Fitting an antibody to an acidic surface with a greasy patch

A surface that mixes exposed hydrophobic side chains with many carboxylates poses a chemical problem: a binder has to cover the greasy parts without stripping water from charges it cannot pair. The target here, an Immunity protein 63 domain-containing protein from Rhizobium leguminosarum, offered such a site across its helices and strands. Every structure below was predicted, and every verdict on binding was computed from those structures, not measured.

The target sequence: MQFQGDGMATPYVDLRDNDEIYYVVEERGVELERVKCSSIDDVLYFLFSDITHDMASSHAATHGKPGTEFRRLMFQEQLRLLELASKEWRLKRELEIEEVLRKAPYNDGIT

The starting antibody Fv: VH: QVQLVQSGAEVKKPGASVKVSCKAFGYDFDFHAIHWVRQAPGQGLEWVGWIHAYFDQTNYAQKFQGRVTMTRDTSISTAYMELSRLRSDDTAVYYCARRDSGNRAKFIWGQGTMVTVSS VL: DIQMTQSPSSVSASVGDRVTIACRASESIGKKLNWYQQRPGKAPQLLIYAASSLLSGVPSRFSGSGSGTDFTLTINSLQPEDFATYYCQQINGQSRTFGGGTKLEIK

Antibody residues carry H: for the heavy chain or L: for the light chain, and residues without a prefix belong to the target. Numbering runs sequentially along each chain, not by an antibody scheme. Each design was built on the best one so far, the incumbent, and compared with it. Its mutations were kept only if it did better.

The first design combined H:His52 to Phe with H:Gln57 to Lys, and predicted affinity decreased sharply. In CDR-H2, the histidine had rested against Val35 and Phe46, while the glutamine lay along Val35 and Lys36 and hydrogen-bonded to the Lys36 backbone. The variant could not be placed reliably on the target, and neither mutation could be blamed alone.

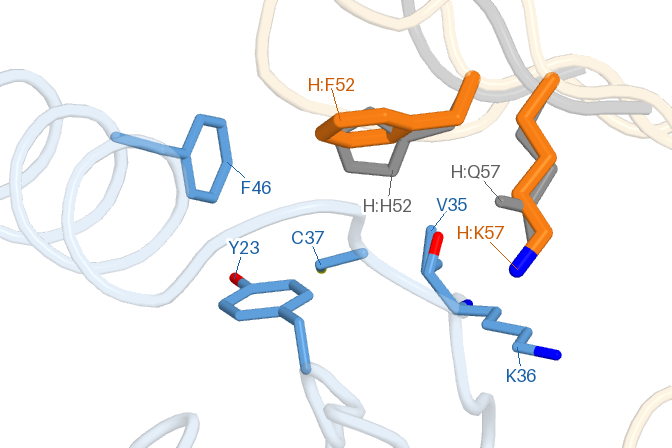
H:His52 to Phe and H:Gln57 to Lys, overlaid on the incumbent's pose near Val35, Lys36 and Phe46, with old side chains gray, new ones orange and target residues blue. These views use one predicted model apiece and draw its polar contacts as dashes; only those that persist from model to model count as bonds in the text.

L:Tyr49 to Arg made the antibody less likely to bind, by the model. This framework tyrosine had leaned on Glu27 and Arg28. Arginine might have suited the glutamate, but it would also have brought like charge toward Arg28. With no dependable pose, that explanation remained a guess.

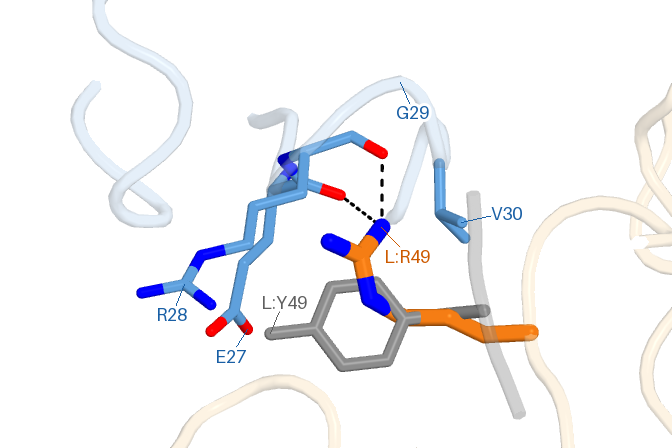
L:Tyr49 to Arg beside Glu27, Arg28 and Val30.

H:Asp28 to Ser with H:Ala105 to Val left predicted affinity about level. The aspartate had only grazed His53, and serine found no regular partner. In CDR-H3, valine kept alanine's contact with Leu32 and reached Glu27, but some packing elsewhere slipped, perhaps cancelling the gain.

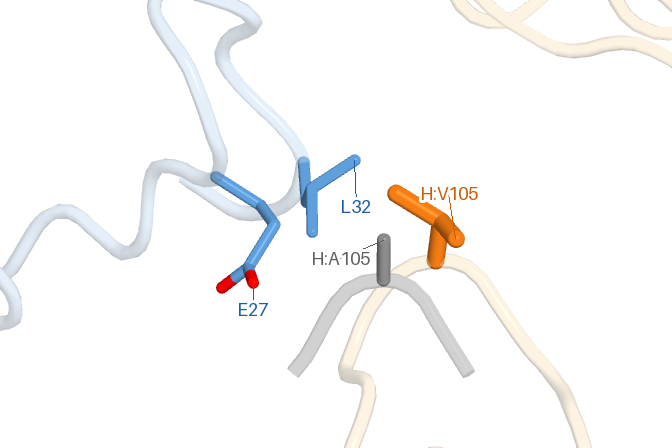
H:Ala105 to Val next to Glu27 and Leu32.

With H:Tyr27 to Trp and H:Phe31 to Lys, both in CDR-H1, predicted affinity hardly moved. Tryptophan held on to Met74 but gave up tyrosine's packing against Phe70 and Arg71, along with the backbone hydrogen bond to His53. Phenylalanine had covered Phe46, Ser49, Asp50 and His53, of which lysine retained Phe46 and Asp50. New contacts by H:Arg104 and L:Tyr49 may have compensated.

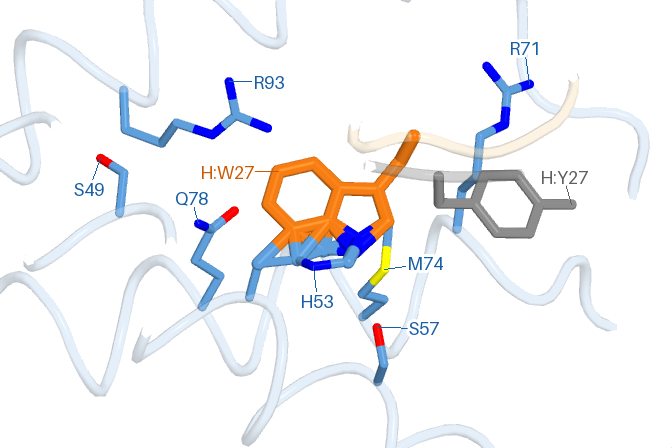
H:Tyr27 to Trp among His53, Arg71 and Met74.

H:Phe31 to Arg, on its own, gave a design about as likely to bind as the incumbent, by the model. Arginine stayed against Phe46 and formed a salt bridge with Glu96, but sat close to the positive Arg93, which lost its salt bridge to H:Asp30. It looked like an even trade.

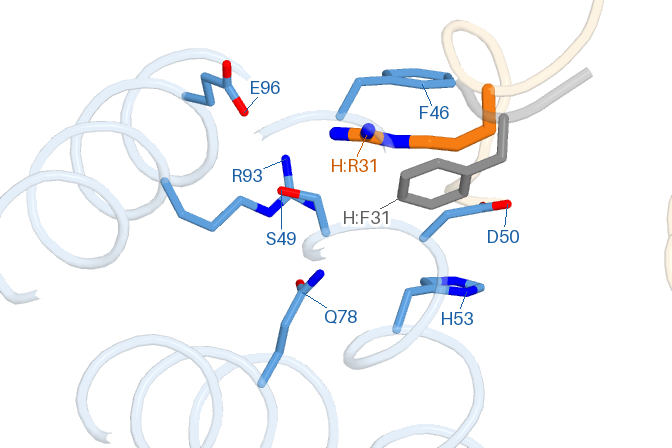
H:Phe31 to Arg with Phe46, Arg93 and Glu96.

After L:Lys32 to Trp, predicted affinity decreased. The CDR-L1 lysine had merely brushed Val30 and Glu31, whereas tryptophan settled on Gly29 and Val30. Meanwhile L:Ala50 lost its packing on Val30, H:Ala105 on Leu32 and H:Arg99 on Glu33, suggesting that the large ring made room at other residues' expense.

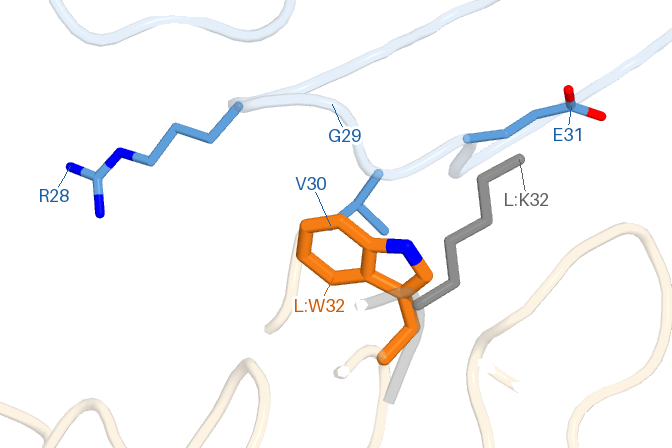
L:Lys32 to Trp beside Gly29, Val30 and Glu31.

Pairing H:Asp30 to Glu with H:His52 to Met made binding far less likely, by the model. The aspartate had paired with Arg93, and the histidine had sat against Val35 and Phe46. Longer, more flexible replacements may have fitted poorly, but no trustworthy pose emerged to show how.

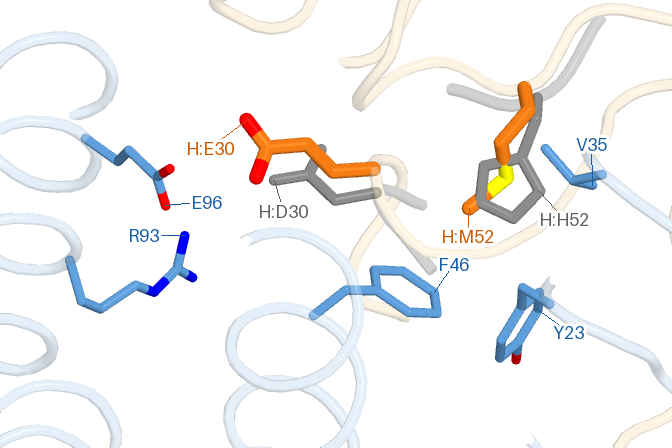
H:Asp30 to Glu and H:His52 to Met, overlaid on the incumbent's pose near Val35, Phe46 and Arg93.

H:Tyr54 to Ile with H:Arg99 to Leu brought a large decrease in predicted affinity. The pair removed an aromatic ring from Tyr45 and Phe46 and took away the salt bridge to Glu33. Either loss could have mattered, and the model found no convincing arrangement for the complex.

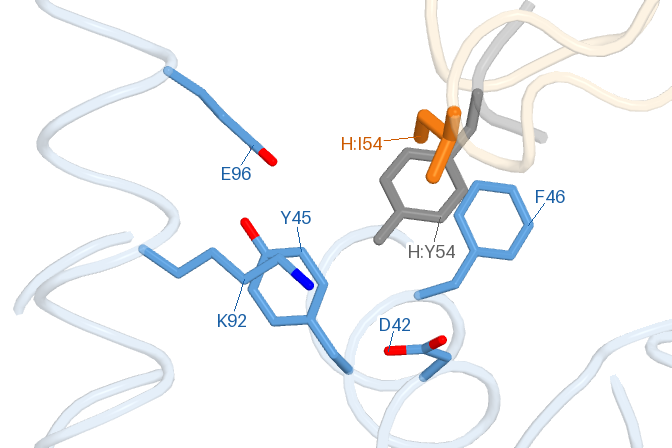
H:Tyr54 to Ile near Asp42, Tyr45 and Phe46.

The single mutation H:Arg99 to Ala decreased predicted affinity and left the pose uncertain. This CDR-H3 arginine had lain against Leu32 and Glu33 as well as pairing with the latter's charge. Alanine removed reach and charge together, so the result did not say which mattered more.

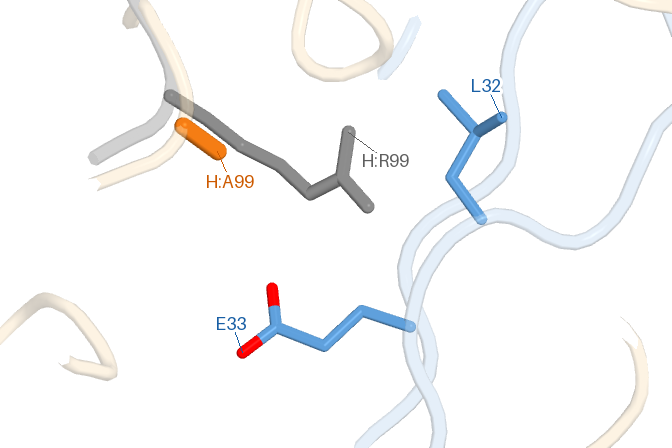
H:Arg99 to Ala beside Leu32 and Glu33.

With H:Phe31 to Asn, the antibody was less likely to bind, by the model, and had no reliable pose. Phenylalanine, lysine and arginine had all reached Phe46 from this position. Short, polar asparagine probably lacked the length and nonpolar surface to do the same.

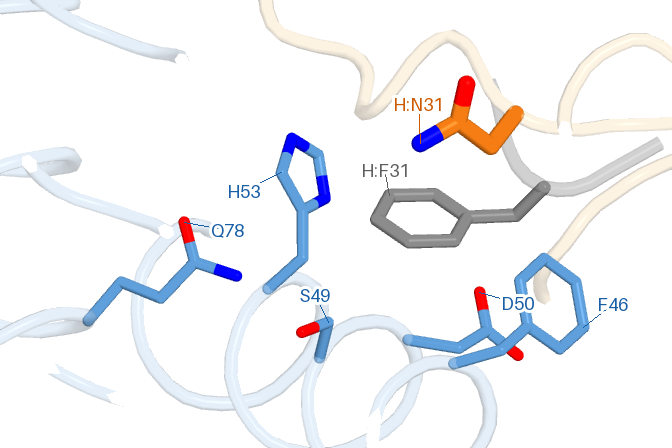
H:Phe31 to Asn among Phe46, Ser49, Asp50 and His53.

H:Asp28 to Ser together with H:Ala33 to Ile left predicted affinity essentially unchanged. Serine again made no lasting contact. Where the CDR-H1 alanine had scarcely reached Glu33, isoleucine pressed on both Glu33 and Val35. L:Arg96 gained a salt bridge to Glu33, while H:Trp50 lost its contact with Val35.

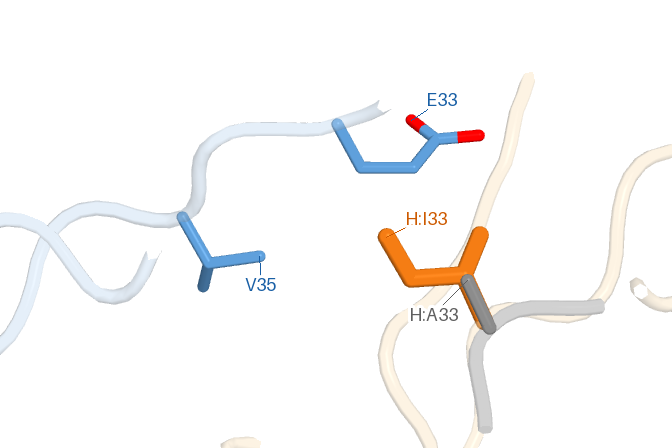
H:Ala33 to Ile next to Glu33 and Val35.

H:Phe55 to Met with H:Gly102 to Trp made the antibody much less likely to bind, by the model. The CDR-H2 phenylalanine had covered a hydrophobic patch formed by Tyr23, Val35, Cys37 and Phe46, and the CDR-H3 glycine had just skimmed Glu27. Losing the flat ring or crowding the loop could each have hurt, but the pose was too uncertain to tell.

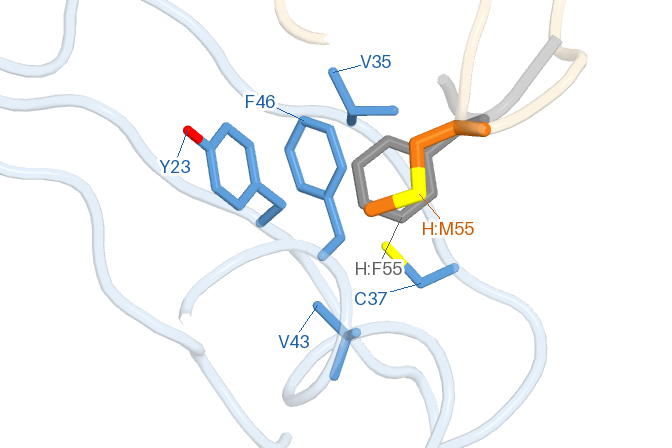
H:Phe55 to Met among Tyr23, Val35, Cys37 and Phe46.

When H:His52 to Val came with H:Gln57 to Ile, predicted affinity decreased steeply. These branched, nonpolar side chains could offer neither histidine's ring to Val35 and Phe46 nor glutamine's hydrogen bond to the Lys36 backbone. No credible pose emerged. Every replacement of H:His52 had now fared badly, though always alongside another mutation.

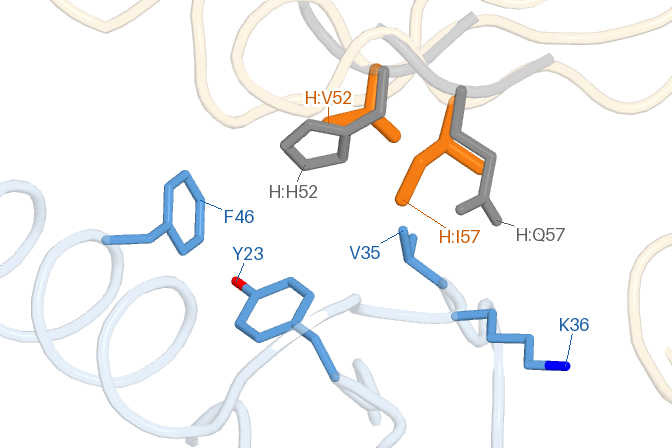
H:His52 to Val and H:Gln57 to Ile, overlaid on the incumbent's pose near Val35, Lys36 and Phe46.

H:Ala33 to Leu increased predicted affinity, and this design became the incumbent. Like isoleucine, leucine packed against Glu33 and Val35 as H:Trp50 lost Val35. Elsewhere, H:Arg104 picked up Ala9 and L:Gln94 packed against Arg34. Leucine branches farther from the backbone and may have fitted more comfortably, but the contacts did not explain the difference, and the isoleucine design had carried a second mutation.

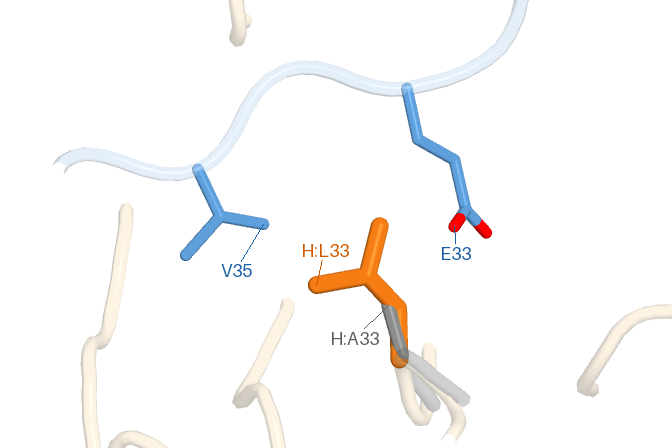
H:Ala33 to Leu next to Glu33 and Val35.

H:Phe55 to Thr with H:Asn103 to Val decreased predicted affinity. Where phenylalanine had spread over Val35, Cys37 and Phe46, the small threonine only grazed Val35, and neighbouring H:Tyr54 exchanged a hydrogen bond to Asp42 for one to Glu96. In CDR-H3, the asparagine had lacked a regular partner in the incumbent, and valine hardly reached Glu27. Uncovering the hydrophobic patch seemed the likelier cause.

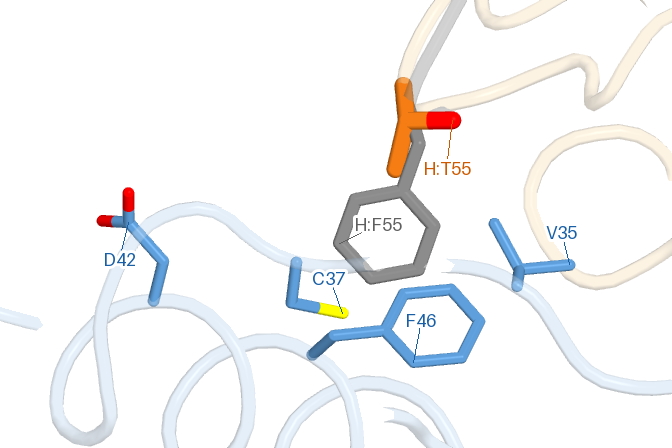
H:Phe55 to Thr near Val35, Cys37, Asp42 and Phe46.

Combining L:Lys32 to Ser with L:Ser53 to Tyr made the antibody more likely to bind, by the model, and both mutations were kept. Serine swapped lysine's faint touch on Glu31 for one on Val30. In CDR-L2, tyrosine reached Arg28 from a previously idle position, and aromatic rings often sit well against arginine. L:Tyr49 also packed against Arg28 and L:Ile91 against Val30, although H:Arg99 lost its salt bridge to Glu33. The broader light-chain contact may have outweighed that loss, but neither mutation was tested alone.

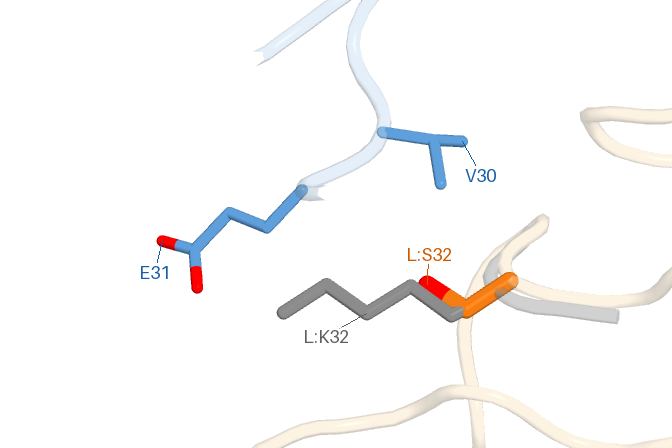
L:Lys32 to Ser beside Val30 and Glu31.

After H:Phe55 to Arg and H:Ala105 to Val, predicted affinity decreased greatly. Arginine still lay against Val35, Cys37 and Phe46, though no longer Tyr23, and formed a salt bridge with Asp42. H:Tyr54 lost its hold on that same aspartate, and H:Asp30 its pairing with Arg93. Valine firmed up alanine's light contacts with Glu27 and Leu32. Since it had been tolerated earlier, the likelier problem was a charge placed on the greasy patch.

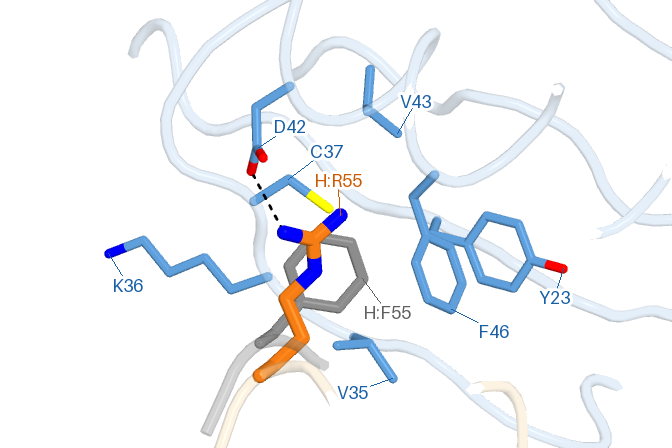
H:Phe55 to Arg among Tyr23, Val35, Cys37, Asp42 and Phe46.

H:His32 to Arg with H:Ile34 to Met increased predicted affinity and gave a new incumbent. The CDR-H1 histidine had made no consistent contact, whereas the long, positive arginine formed salt bridges with both Asp50 and Asp54, about one helical turn apart. Neither isoleucine nor methionine engaged the target steadily. The new charge pairs were the more plausible explanation, though methionine could have helped indirectly.

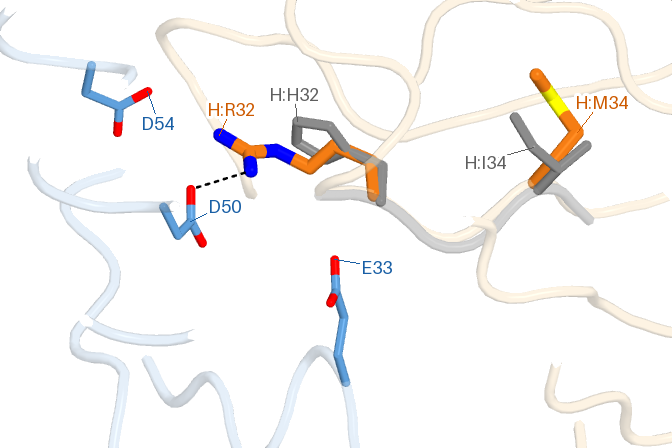
H:His32 to Arg and H:Ile34 to Met with Glu33, Asp50 and Asp54.

That design was the best overall, carrying H:His32 to Arg, H:Ala33 to Leu, H:Ile34 to Met, L:Lys32 to Ser and L:Ser53 to Tyr. By the model it was far more likely to bind than the starting antibody, with moderate confidence in the predicted interface.

The final antibody Fv: VH: QVQLVQSGAEVKKPGASVKVSCKAFGYDFDFRLMHWVRQAPGQGLEWVGWIHAYFDQTNYAQKFQGRVTMTRDTSISTAYMELSRLRSDDTAVYYCARRDSGNRAKFIWGQGTMVTVSS VL: DIQMTQSPSSVSASVGDRVTIACRASESIGKSLNWYQQRPGKAPQLLIYAASYLLSGVPSRFSGSGSGTDFTLTINSLQPEDFATYYCQQINGQSRTFGGGTKLEIK

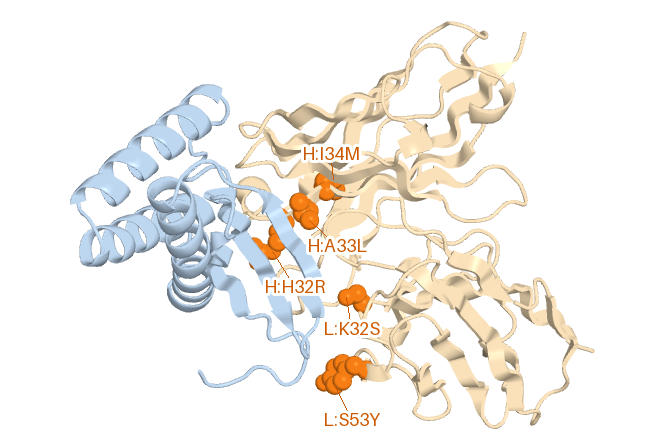
The whole final complex, with the target pale blue, the antibody pale orange and the side chains that differ from the start as orange spheres.

Against this target, the predictions favored rings over the hydrophobic patch around Val35 and Phe46. H:Phe31, H:His52, H:Tyr54 and H:Phe55 carried that part of the interface, with H:Gln57 bonded to the Lys36 backbone beside them. H:Phe31 could give way to a long basic side chain, but every design that replaced one of the three CDR-H2 rings did worse, always with a second mutation present. Around the patch, the predictions favored H:Leu33 against Glu33, H:Arg32 facing Asp50 and Asp54, the long H:Arg99 reaching Leu32, and the rings of L:Tyr49 and L:Tyr53 beside Arg28. They argued against shortening H:Phe31 or H:Arg99, putting arginine in place of L:Tyr49, crowding light-chain position 32 with tryptophan, or trading H:Phe55 for something flexible, small or charged. A new salt bridge seemed most useful when it came from an idle position and left the existing packing intact.